Nanobody mutations against a bacterial nuclear transport factor 2 family protein

The starting design was a 122-residue nanobody (VHH) that sat against a bacterial nuclear transport factor 2 family protein mainly through its CDR3 loop. All structures and binding effects here were computed, and experiments might show something different. Residues are numbered sequentially along each chain, without an antibody numbering scheme.

Target sequence: MAWYKSTPATTKGRGPMKLKHLLALAVLTTCAWAQNTASARAEDEAAIRKAALDYVEGWYEGNGDRMQAAVHPSLAKRIARTDAATGKTQLQELSAEQLVKYTRDGGGKKTPPAEQVKDVKILDIFQNAATVRAEMAGWVDYMHLAKVDGQWRIVNVLWATKPKK

Starting nanobody: EVQLQASGGGLVQAGGSLRLSCAASGSTSNIEARAWYRQSPGKERELVAKSEGGTTTYADSVKGRFTISNDAAKNTVDLQMNSLKPEDTAVYYCNARVKEDNYPYPLFRNVWGQGTQVTVSS

Predicted complex (target, then binder):
Amino acid sequence: MAWYKSTPATTKGRGPMKLKHLLALAVLTTCAWAQNTASARAEDEAAIRKAALDYVEGWYEGNGDRMQAAVHPSLAKRIARTDAATGKTQLQELSAEQLVKYTRDGGGKKTPPAEQVKDVKILDIFQNAATVRAEMAGWVDYMHLAKVDGQWRIVNVLWATKPKK
Amino acid sequence: EVQLQASGGGLVQAGGSLRLSCAASGSTSNIEARAWYRQSPGKERELVAKSEGGTTTYADSVKGRFTISNDAAKNTVDLQMNSLKPEDTAVYYCNARVKEDNYPYPLFRNVWGQGTQVTVSS
Repeated sequence: MAWYKSTPATTKGRGPMKLKHLLALAVLTTCAWAQNTASARAEDEAAIRKAALDYVEGWYEGNGDRMQAAVHPSLAKRIARTDAATGKTQLQELSAEQLVKYTRDGGGKKTPPAEQVKDVKILDIFQNAATVRAEMAGWVDYMHLAKVDGQWRIVNVLWATKPKK
Repeated sequence: EVQLQASGGGLVQAGGSLRLSCAASGSTSNIEARAWYRQSPGKERELVAKSEGGTTTYADSVKGRFTISNDAAKNTVDLQMNSLKPEDTAVYYCNARVKEDNYPYPLFRNVWGQGTQVTVSS
């Protein structure tokens, strides 16, 4: 039934490359690919971390320009709050413009340097999207970043306050 | 720590008027907005009138009949209720949207006064 006769009657089959040359080429190409992939990942991680830290440090410093550079103009920052008297839960939302304004107004400067928390953890990076957890003194920010025009910027924040001591 | 005290409720005949008053005390510089809500049995609290930054907002059902006013010297917000209808019968709550003192970031919470009963008889 299946009786294909393959007779490489000549030493010229698939060209002059021997098995050891094919293996050497495969090793070299996989090493180059791995190096390029590691470098691209490292660049993304550094840029994502920089954007998150510009947000965090910009807040504590009262540096509105630094905050503005970290966030996309269409940023939505949201917290879910339950009113104890009514039992109703509502989302409170801030825009990029409001966040930059509150930063310039010095809201973050009220936190003494010894109490500041700036713990930035990249949770995942997939193509042009990333998720970051940034712990602050009194709350946690869950950030979504997007690579927009070659720059990583924060496009969403969902946050929650820490329990009061 | 903002505290609100409401007063001025009672029983009135349809077509009558009442004036509710809400005094604020404590960290009143943190108040962003003042409002009146009401709650009828079996229903959720609903906004009646709000004052924020000199702008007033009214529920459609009370426009032209109710007036919210701010007295900065007394730290009070009043609700003048004219042409009252039986449908206006509810517990009325004053409310303040307050920036939280203990967070140096834009976080807001609601502070509520005690309810005051308004009953409009037919």

In CDR3, Tyr103, Pro104, Tyr105 and Pro106 lay against the target's Thr161, Gly107, Trp159 and Tyr102, respectively, and Leu107 rested on the target's Ile79, Arg81 and Trp159. The binder's Glu100 formed a salt bridge with Arg81, and the backbone of Phe108 hydrogen-bonded to target Arg81 and Gln92. Binder Lys99 lay near a like charge, target Lys110. Asn110 of CDR3 and Trp112 of the framework both hydrogen-bonded to the target's Asp83, with Trp112 also covering its loop residues Ala85 and Thr86. Framework Glu44 paired with target Lys88. Each new design was made from the running best and compared with it.

P104D, in CDR3, was predicted to be neutral. The proline had packed against target Gly107, whereas the aspartate only grazed the target's Trp59, Gly107, Gly108 and Lys110, and binder Tyr103 lost its contact with Thr161. Neither contact seemed essential in this design, and the new charge formed no salt bridge. The starting design remained the running best.

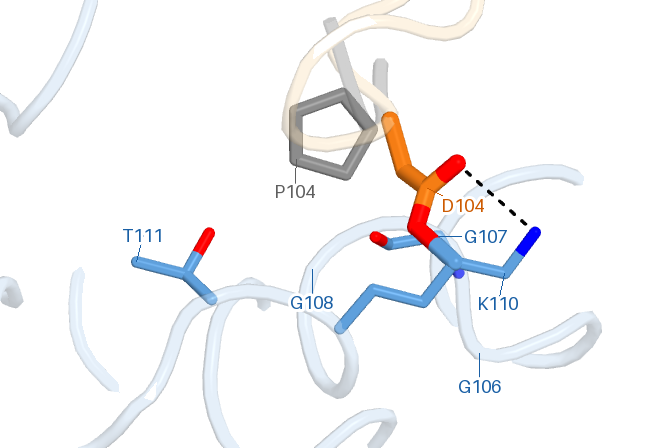
P104D near target Gly107, Gly108 and Lys110, with the old side chain in gray, the new one in orange and target residues in blue. The close-ups each come from a single predicted structure, whose polar contacts are dashed; the text goes by what most predictions agree on, which may be fewer bonds.

Y105I with L107K was predicted to weaken binding. Both original side chains had touched the target's Trp159, and Leu107 had also reached Ile79 and Arg81. The variant could not be placed reliably, so its contacts were unknown. Losing an aromatic ring and bringing a positive charge toward Arg81 were both plausible costs. Neither mutation was kept.

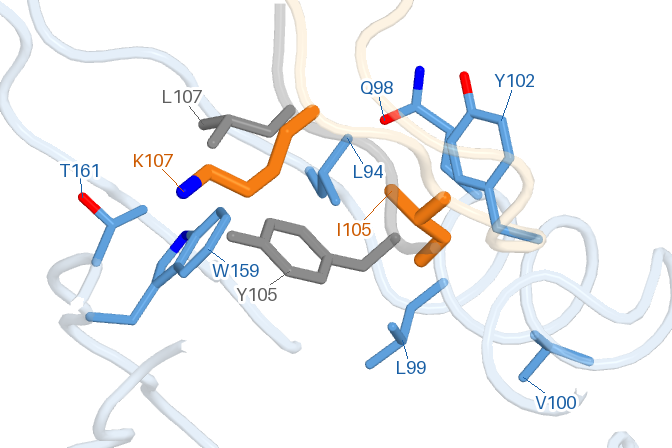
Y105I and L107K laid onto the earlier design's pose, with target Leu94, Leu99, Tyr102 and Trp159.

L107S on its own also lowered predicted affinity and was dropped. The model gave no dependable pose. Serine is too small and polar to cover the target's Ile79, Trp159 and the aliphatic stem of Arg81 as leucine had, which suggested that this strand surface needed a hydrophobic partner.

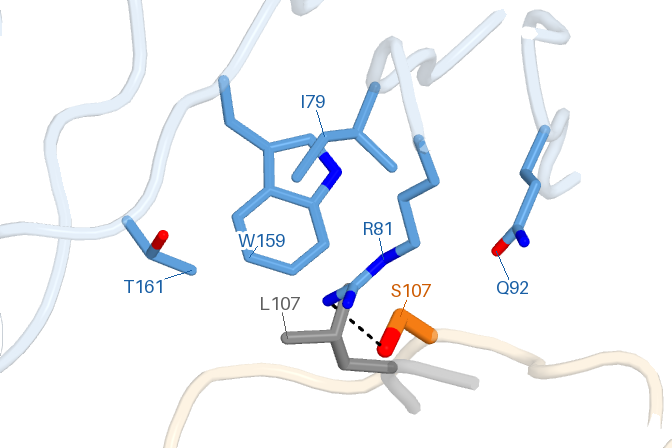
L107S with target Ile79, Arg81, Gln92, Trp159 and Thr161.

Y103M was favored by the calculation and became the running best. The tyrosine had packed on the target's strand residue Thr161, which the methionine only brushed, so the contacts did not explain the gain. A flexible, unbranched side chain may have been easier to accommodate there than a rigid ring.

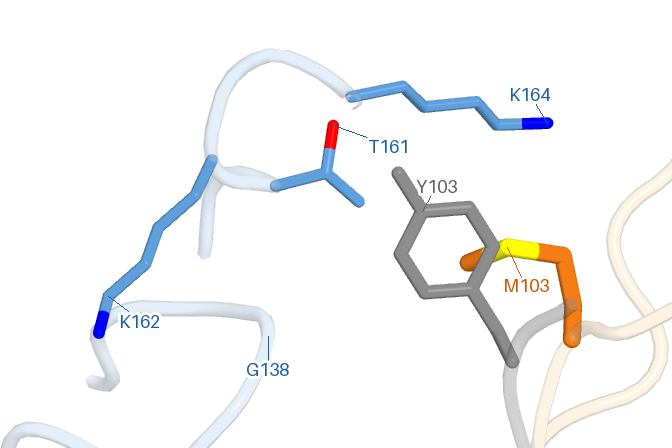
Y103M beside target Gly138, Thr161, Lys162 and Lys164.

Y105L with P106V came out far behind in the prediction and was discarded. In the running best, Tyr105 filled a pocket between the target's helix residues Trp59, Leu99 and Tyr102 and its strand residues Lys77, Leu94, Trp139 and Trp159, and it hydrogen-bonded to Lys77. Pro106 lay against target Tyr102. No convincing arrangement emerged for the variant. Leucine cannot make that side-chain hydrogen bond and valine lacks proline's backbone constraint, so either could have been responsible.

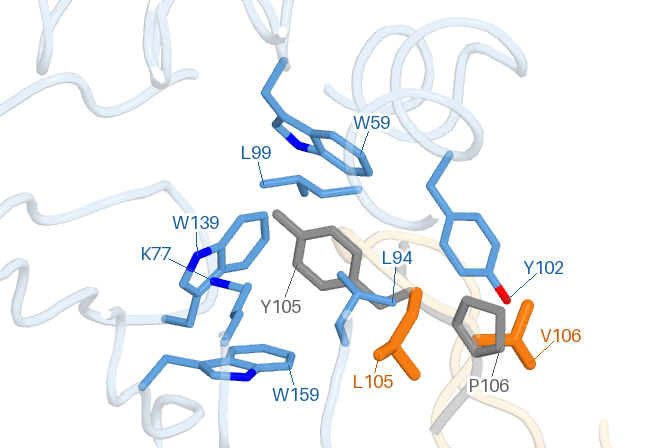
Y105L and P106V among target Trp59, Lys77, Leu94, Tyr102 and Trp159.

E100D with F108Q was predicted to strengthen binding, and both were carried forward. The shorter Asp100 kept the salt bridge to target Arg81. Where the backbone of Phe108 had bonded only to the target's Gln92 in the running best, that of Gln108 bonded to Arg81 as well. Binder Met103 also settled against Arg81, Trp159 and Thr161. The loop seemed to sit more closely around Arg81, though the gain could not be assigned to either mutation.

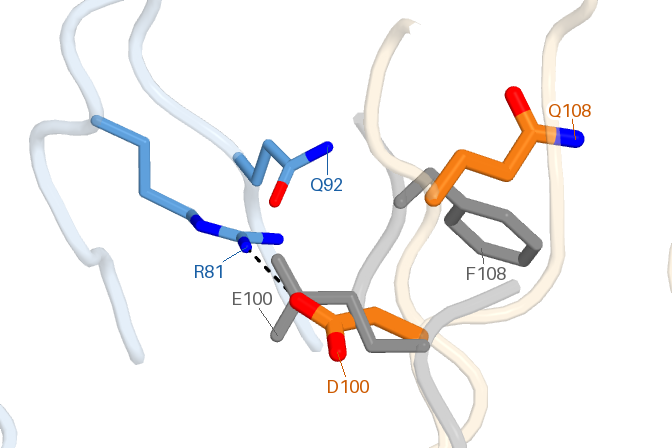
F108Q and E100D with target Arg81 and Gln92.

Y105W was strongly disfavored by the calculation and was not kept. The tryptophan still occupied the pocket and touched the target's Trp139, but it lost the hydrogen bond to Lys77 and the contact with Leu99. Binder Met103 left Arg81, and Pro104 shifted from target Trp159 to Gly107. The larger ring probably displaced the loop while giving up tyrosine's polar anchor.

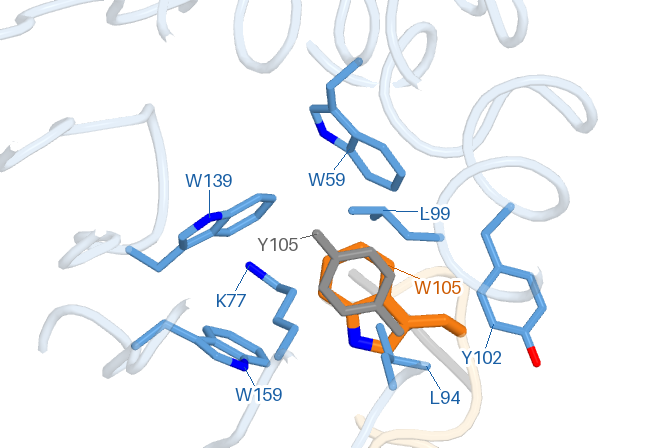
Y105W surrounded by target Trp59, Lys77, Leu94, Trp139 and Trp159.

Predicted affinity was lower for Y105I with Q108L, leaving the running best unchanged. Ile105 touched the target's Trp59, Leu94, Trp139 and Trp159 but no longer reached Lys77, Leu99 or Tyr102. Leu108 kept the backbone bond to Gln92 and lost the one to Arg81. Binder Leu107 moved from Gln92 to Ile79 and Arg81, while Met103 came off Arg81 and Pro104 off Trp159. An underfilled pocket was a likely cause, although the mutation at 108 may have contributed.

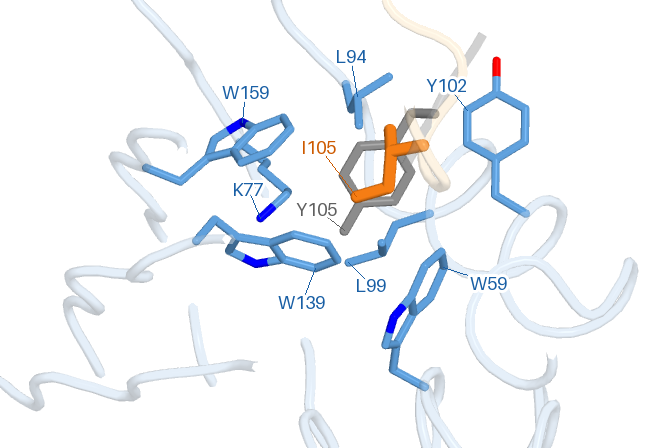
Y105I with target Trp59, Lys77, Leu94, Leu99 and Tyr102.

N102Q with Y105M was predicted to be highly deleterious and was set aside. The binder's Asn102 had packed against and hydrogen-bonded to target Lys164, and the model found no reliable placement for the variant. Glutamine's extra length may have disturbed that contact, while methionine at 105 offered the pocket neither a ring nor a hydroxyl for Lys77.

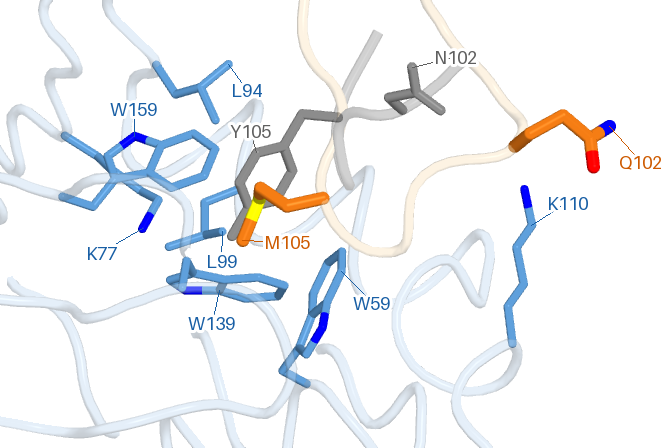
Y105M and N102Q with target Trp59, Lys77, Lys110 and Trp159.

M103Y with Q108F, which restored two starting residues, came out behind in the prediction and was not adopted. Met103 had touched the target's Arg81, Trp159 and Thr161, but tyrosine reached only Thr161. Phe108 lost the backbone bond to Arg81 and retained the one to Gln92. Binder Pro104 moved from Trp159 to Gly107, Leu107 left Gln92, and Tyr105 gained contact with Trp139. The result agreed with the preference for methionine seen when position 103 was changed alone.

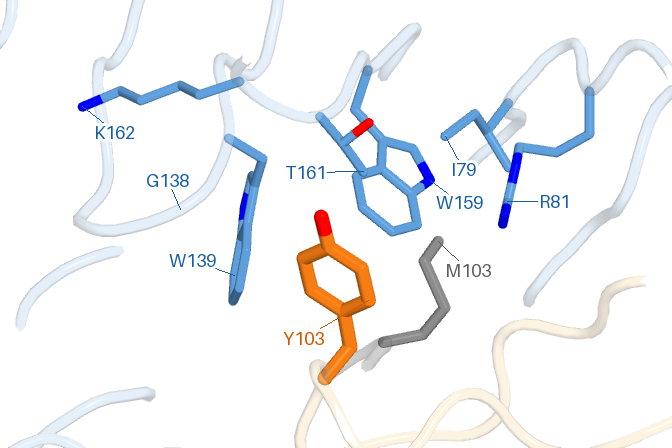
M103Y near target Ile79, Arg81, Trp159 and Thr161.

P106L with N110Y was predicted to weaken binding greatly, and the running best stood. These mutations removed the proline against target Tyr102 and the asparagine that hydrogen-bonded to target Asp83. The resulting pose was too uncertain to interpret. A looser loop or a bulky ring in place of a compact hydrogen-bond donor could each have been costly.

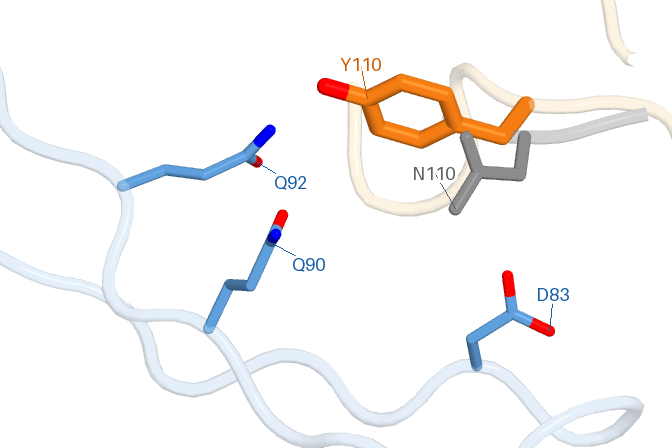
N110Y laid onto the earlier design's pose, with target Asp83, Gln90 and Gln92.

P106F alone gave much lower predicted affinity and was dropped. Proline had touched just the target's Tyr102, whereas phenylalanine also reached Trp59, Lys77, Leu94 and Trp159, all partners of binder Tyr105. That tyrosine lost both its packing and its hydrogen bond with Lys77 and now touched target Gly107. Binder Met103 left Arg81, and Leu107 picked up Ile79. The new ring apparently competed with Tyr105 for the pocket, so its added contacts came at the expense of a better interaction.

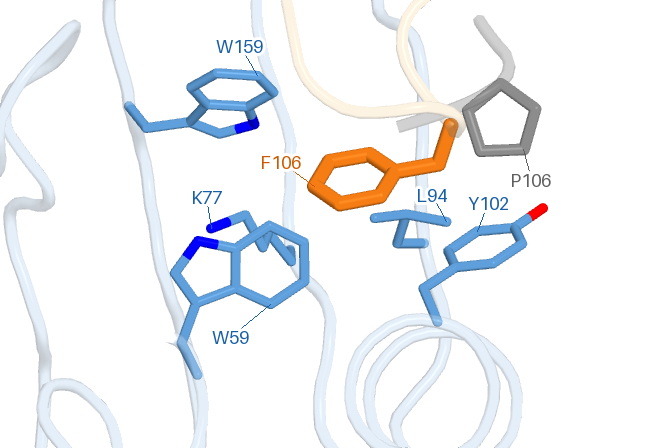
P106F among target Trp59, Lys77, Leu94, Tyr102 and Trp159.

The calculation strongly disfavored D100P with Y105F, and neither was retained. Proline removed the charge that paired with target Arg81, and phenylalanine removed the hydroxyl that bonded to target Lys77. Proline could also have bent the loop. With no trustworthy pose and both mutations present, the value of the hydroxyl alone remained unknown.

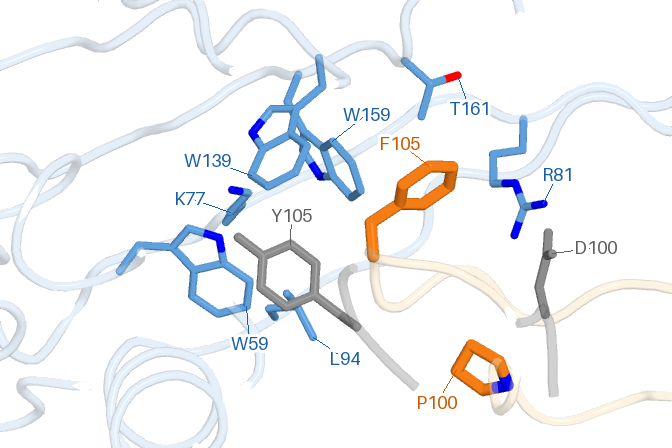
Y105F and D100P laid onto the earlier design's pose, with target Trp59, Lys77, Arg81 and Trp159.

P104D with P106F fell far behind in the prediction and was discarded. In the running best, Pro104 rested on the target's Trp139 and Trp159, and Pro106 on its Tyr102. The variant had no well-defined placement. Aspartate would suit that aromatic surface poorly, but it had been neutral in the starting design, and P106F alone had already produced a large predicted loss.

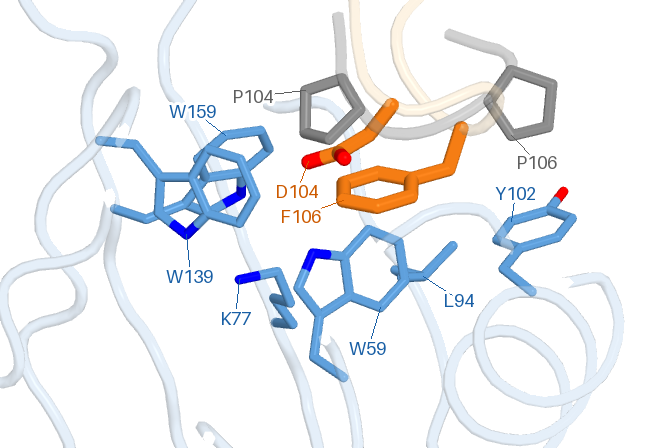
P106F and P104D with target Trp59, Tyr102, Trp139 and Trp159.

E32K in CDR1 with R109K in CDR3 was predicted to be beneficial, giving a new running best. Position 32 had no consistent target contact before or after, and both residues at 109 only skimmed target Arg81. The contacts did not account for the gain, which may have involved overall charge or loop shape.

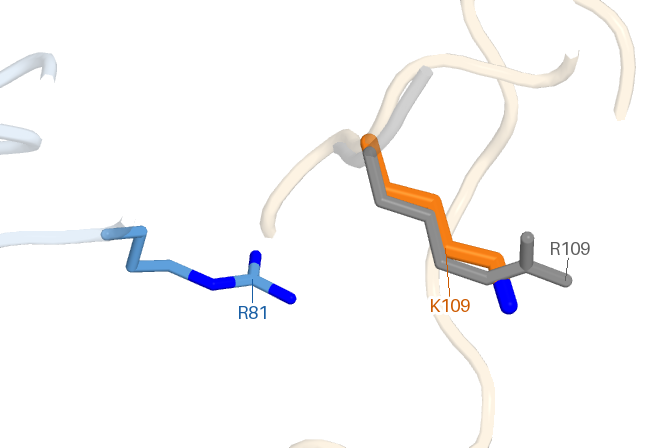
R109K beside target Arg81.

V98A with Q108F left predicted affinity about the same and was not carried forward. Neither residue at CDR3 position 98 engaged the target steadily, and Phe108 kept the backbone bonds to target Arg81 and Gln92. Binder Asn102 gained packing on Lys164, and Leu107 exchanged Gln92 for Leu94. Since position 108 bonded through its main chain, its side chain probably mattered little here.

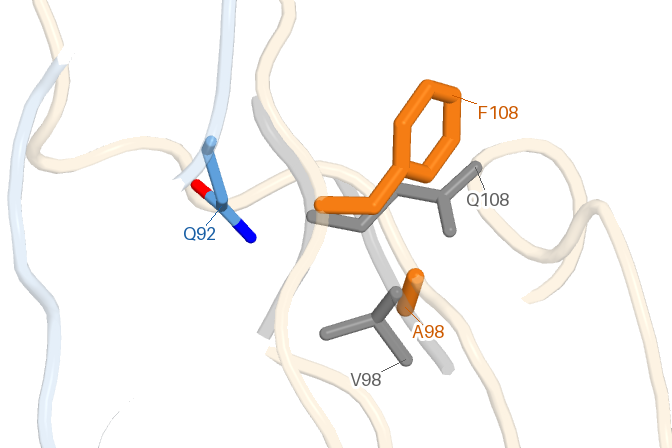
Q108F and V98A with target Gln92.

Q108R was neutral in the prediction, so Gln108 stayed. Arginine preserved the backbone bonds to the target's Arg81 and Gln92, and binder Asn102 again came against Lys164. Tolerance of a long, charged residue supported the inference that the main chain did most of the work at this position.

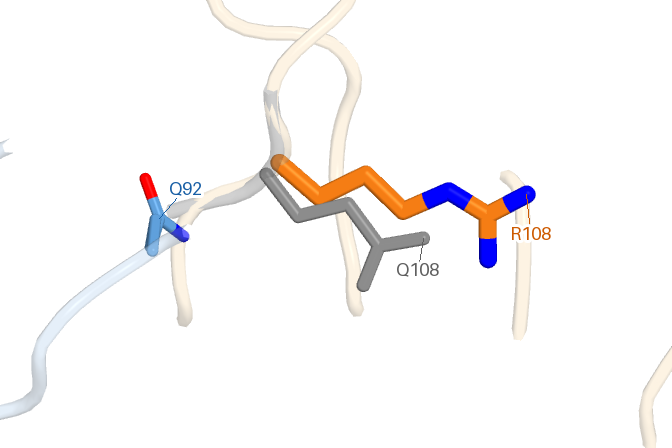
Q108R next to target Gln92.

The best design overall carried E32K, E100D, Y103M, F108Q and R109K. It came out far ahead of the start in the prediction, with a confidently modelled interface.

Final nanobody: EVQLQASGGGLVQAGGSLRLSCAASGSTSNIKARAWYRQSPGKERELVAKSEGGTTTYADSVKGRFTISNDAAKNTVDLQMNSLKPEDTAVYYCNARVKDDNMPYPLQKNVWGQGTQVTVSS

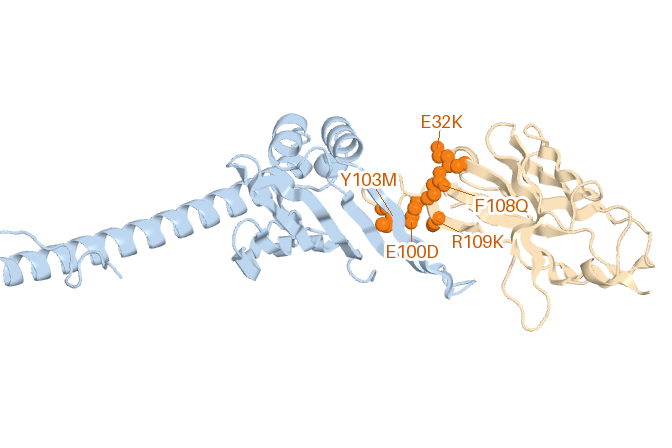
The whole final complex, with the target in pale blue, the binder in pale orange and side chains that differ from the start as orange spheres.

Against this target, the predictions favored a tyrosine at binder position 105, filling the pocket around the target's Trp59, Leu94, Leu99, Tyr102 and Trp159 and hydrogen-bonding to Lys77. They favored a compact proline beside it at 106, a flexible methionine at 103 and a hydrophobic leucine at 107, the last two lying against target Trp159. Pro104 also covered the target's tryptophans, though its importance was less clear. The preferred designs kept an acidic residue at 100 for target Arg81, Asn110 and Trp112 for target Asp83, and Glu44 for target Lys88. Position 108 bonded to Arg81 and Gln92 through its backbone and accepted varied side chains. The predictions argued against a larger ring at 105, a bulky residue at 106 and a small polar one at 107, and every design with a non-aromatic residue at 105 also came out behind.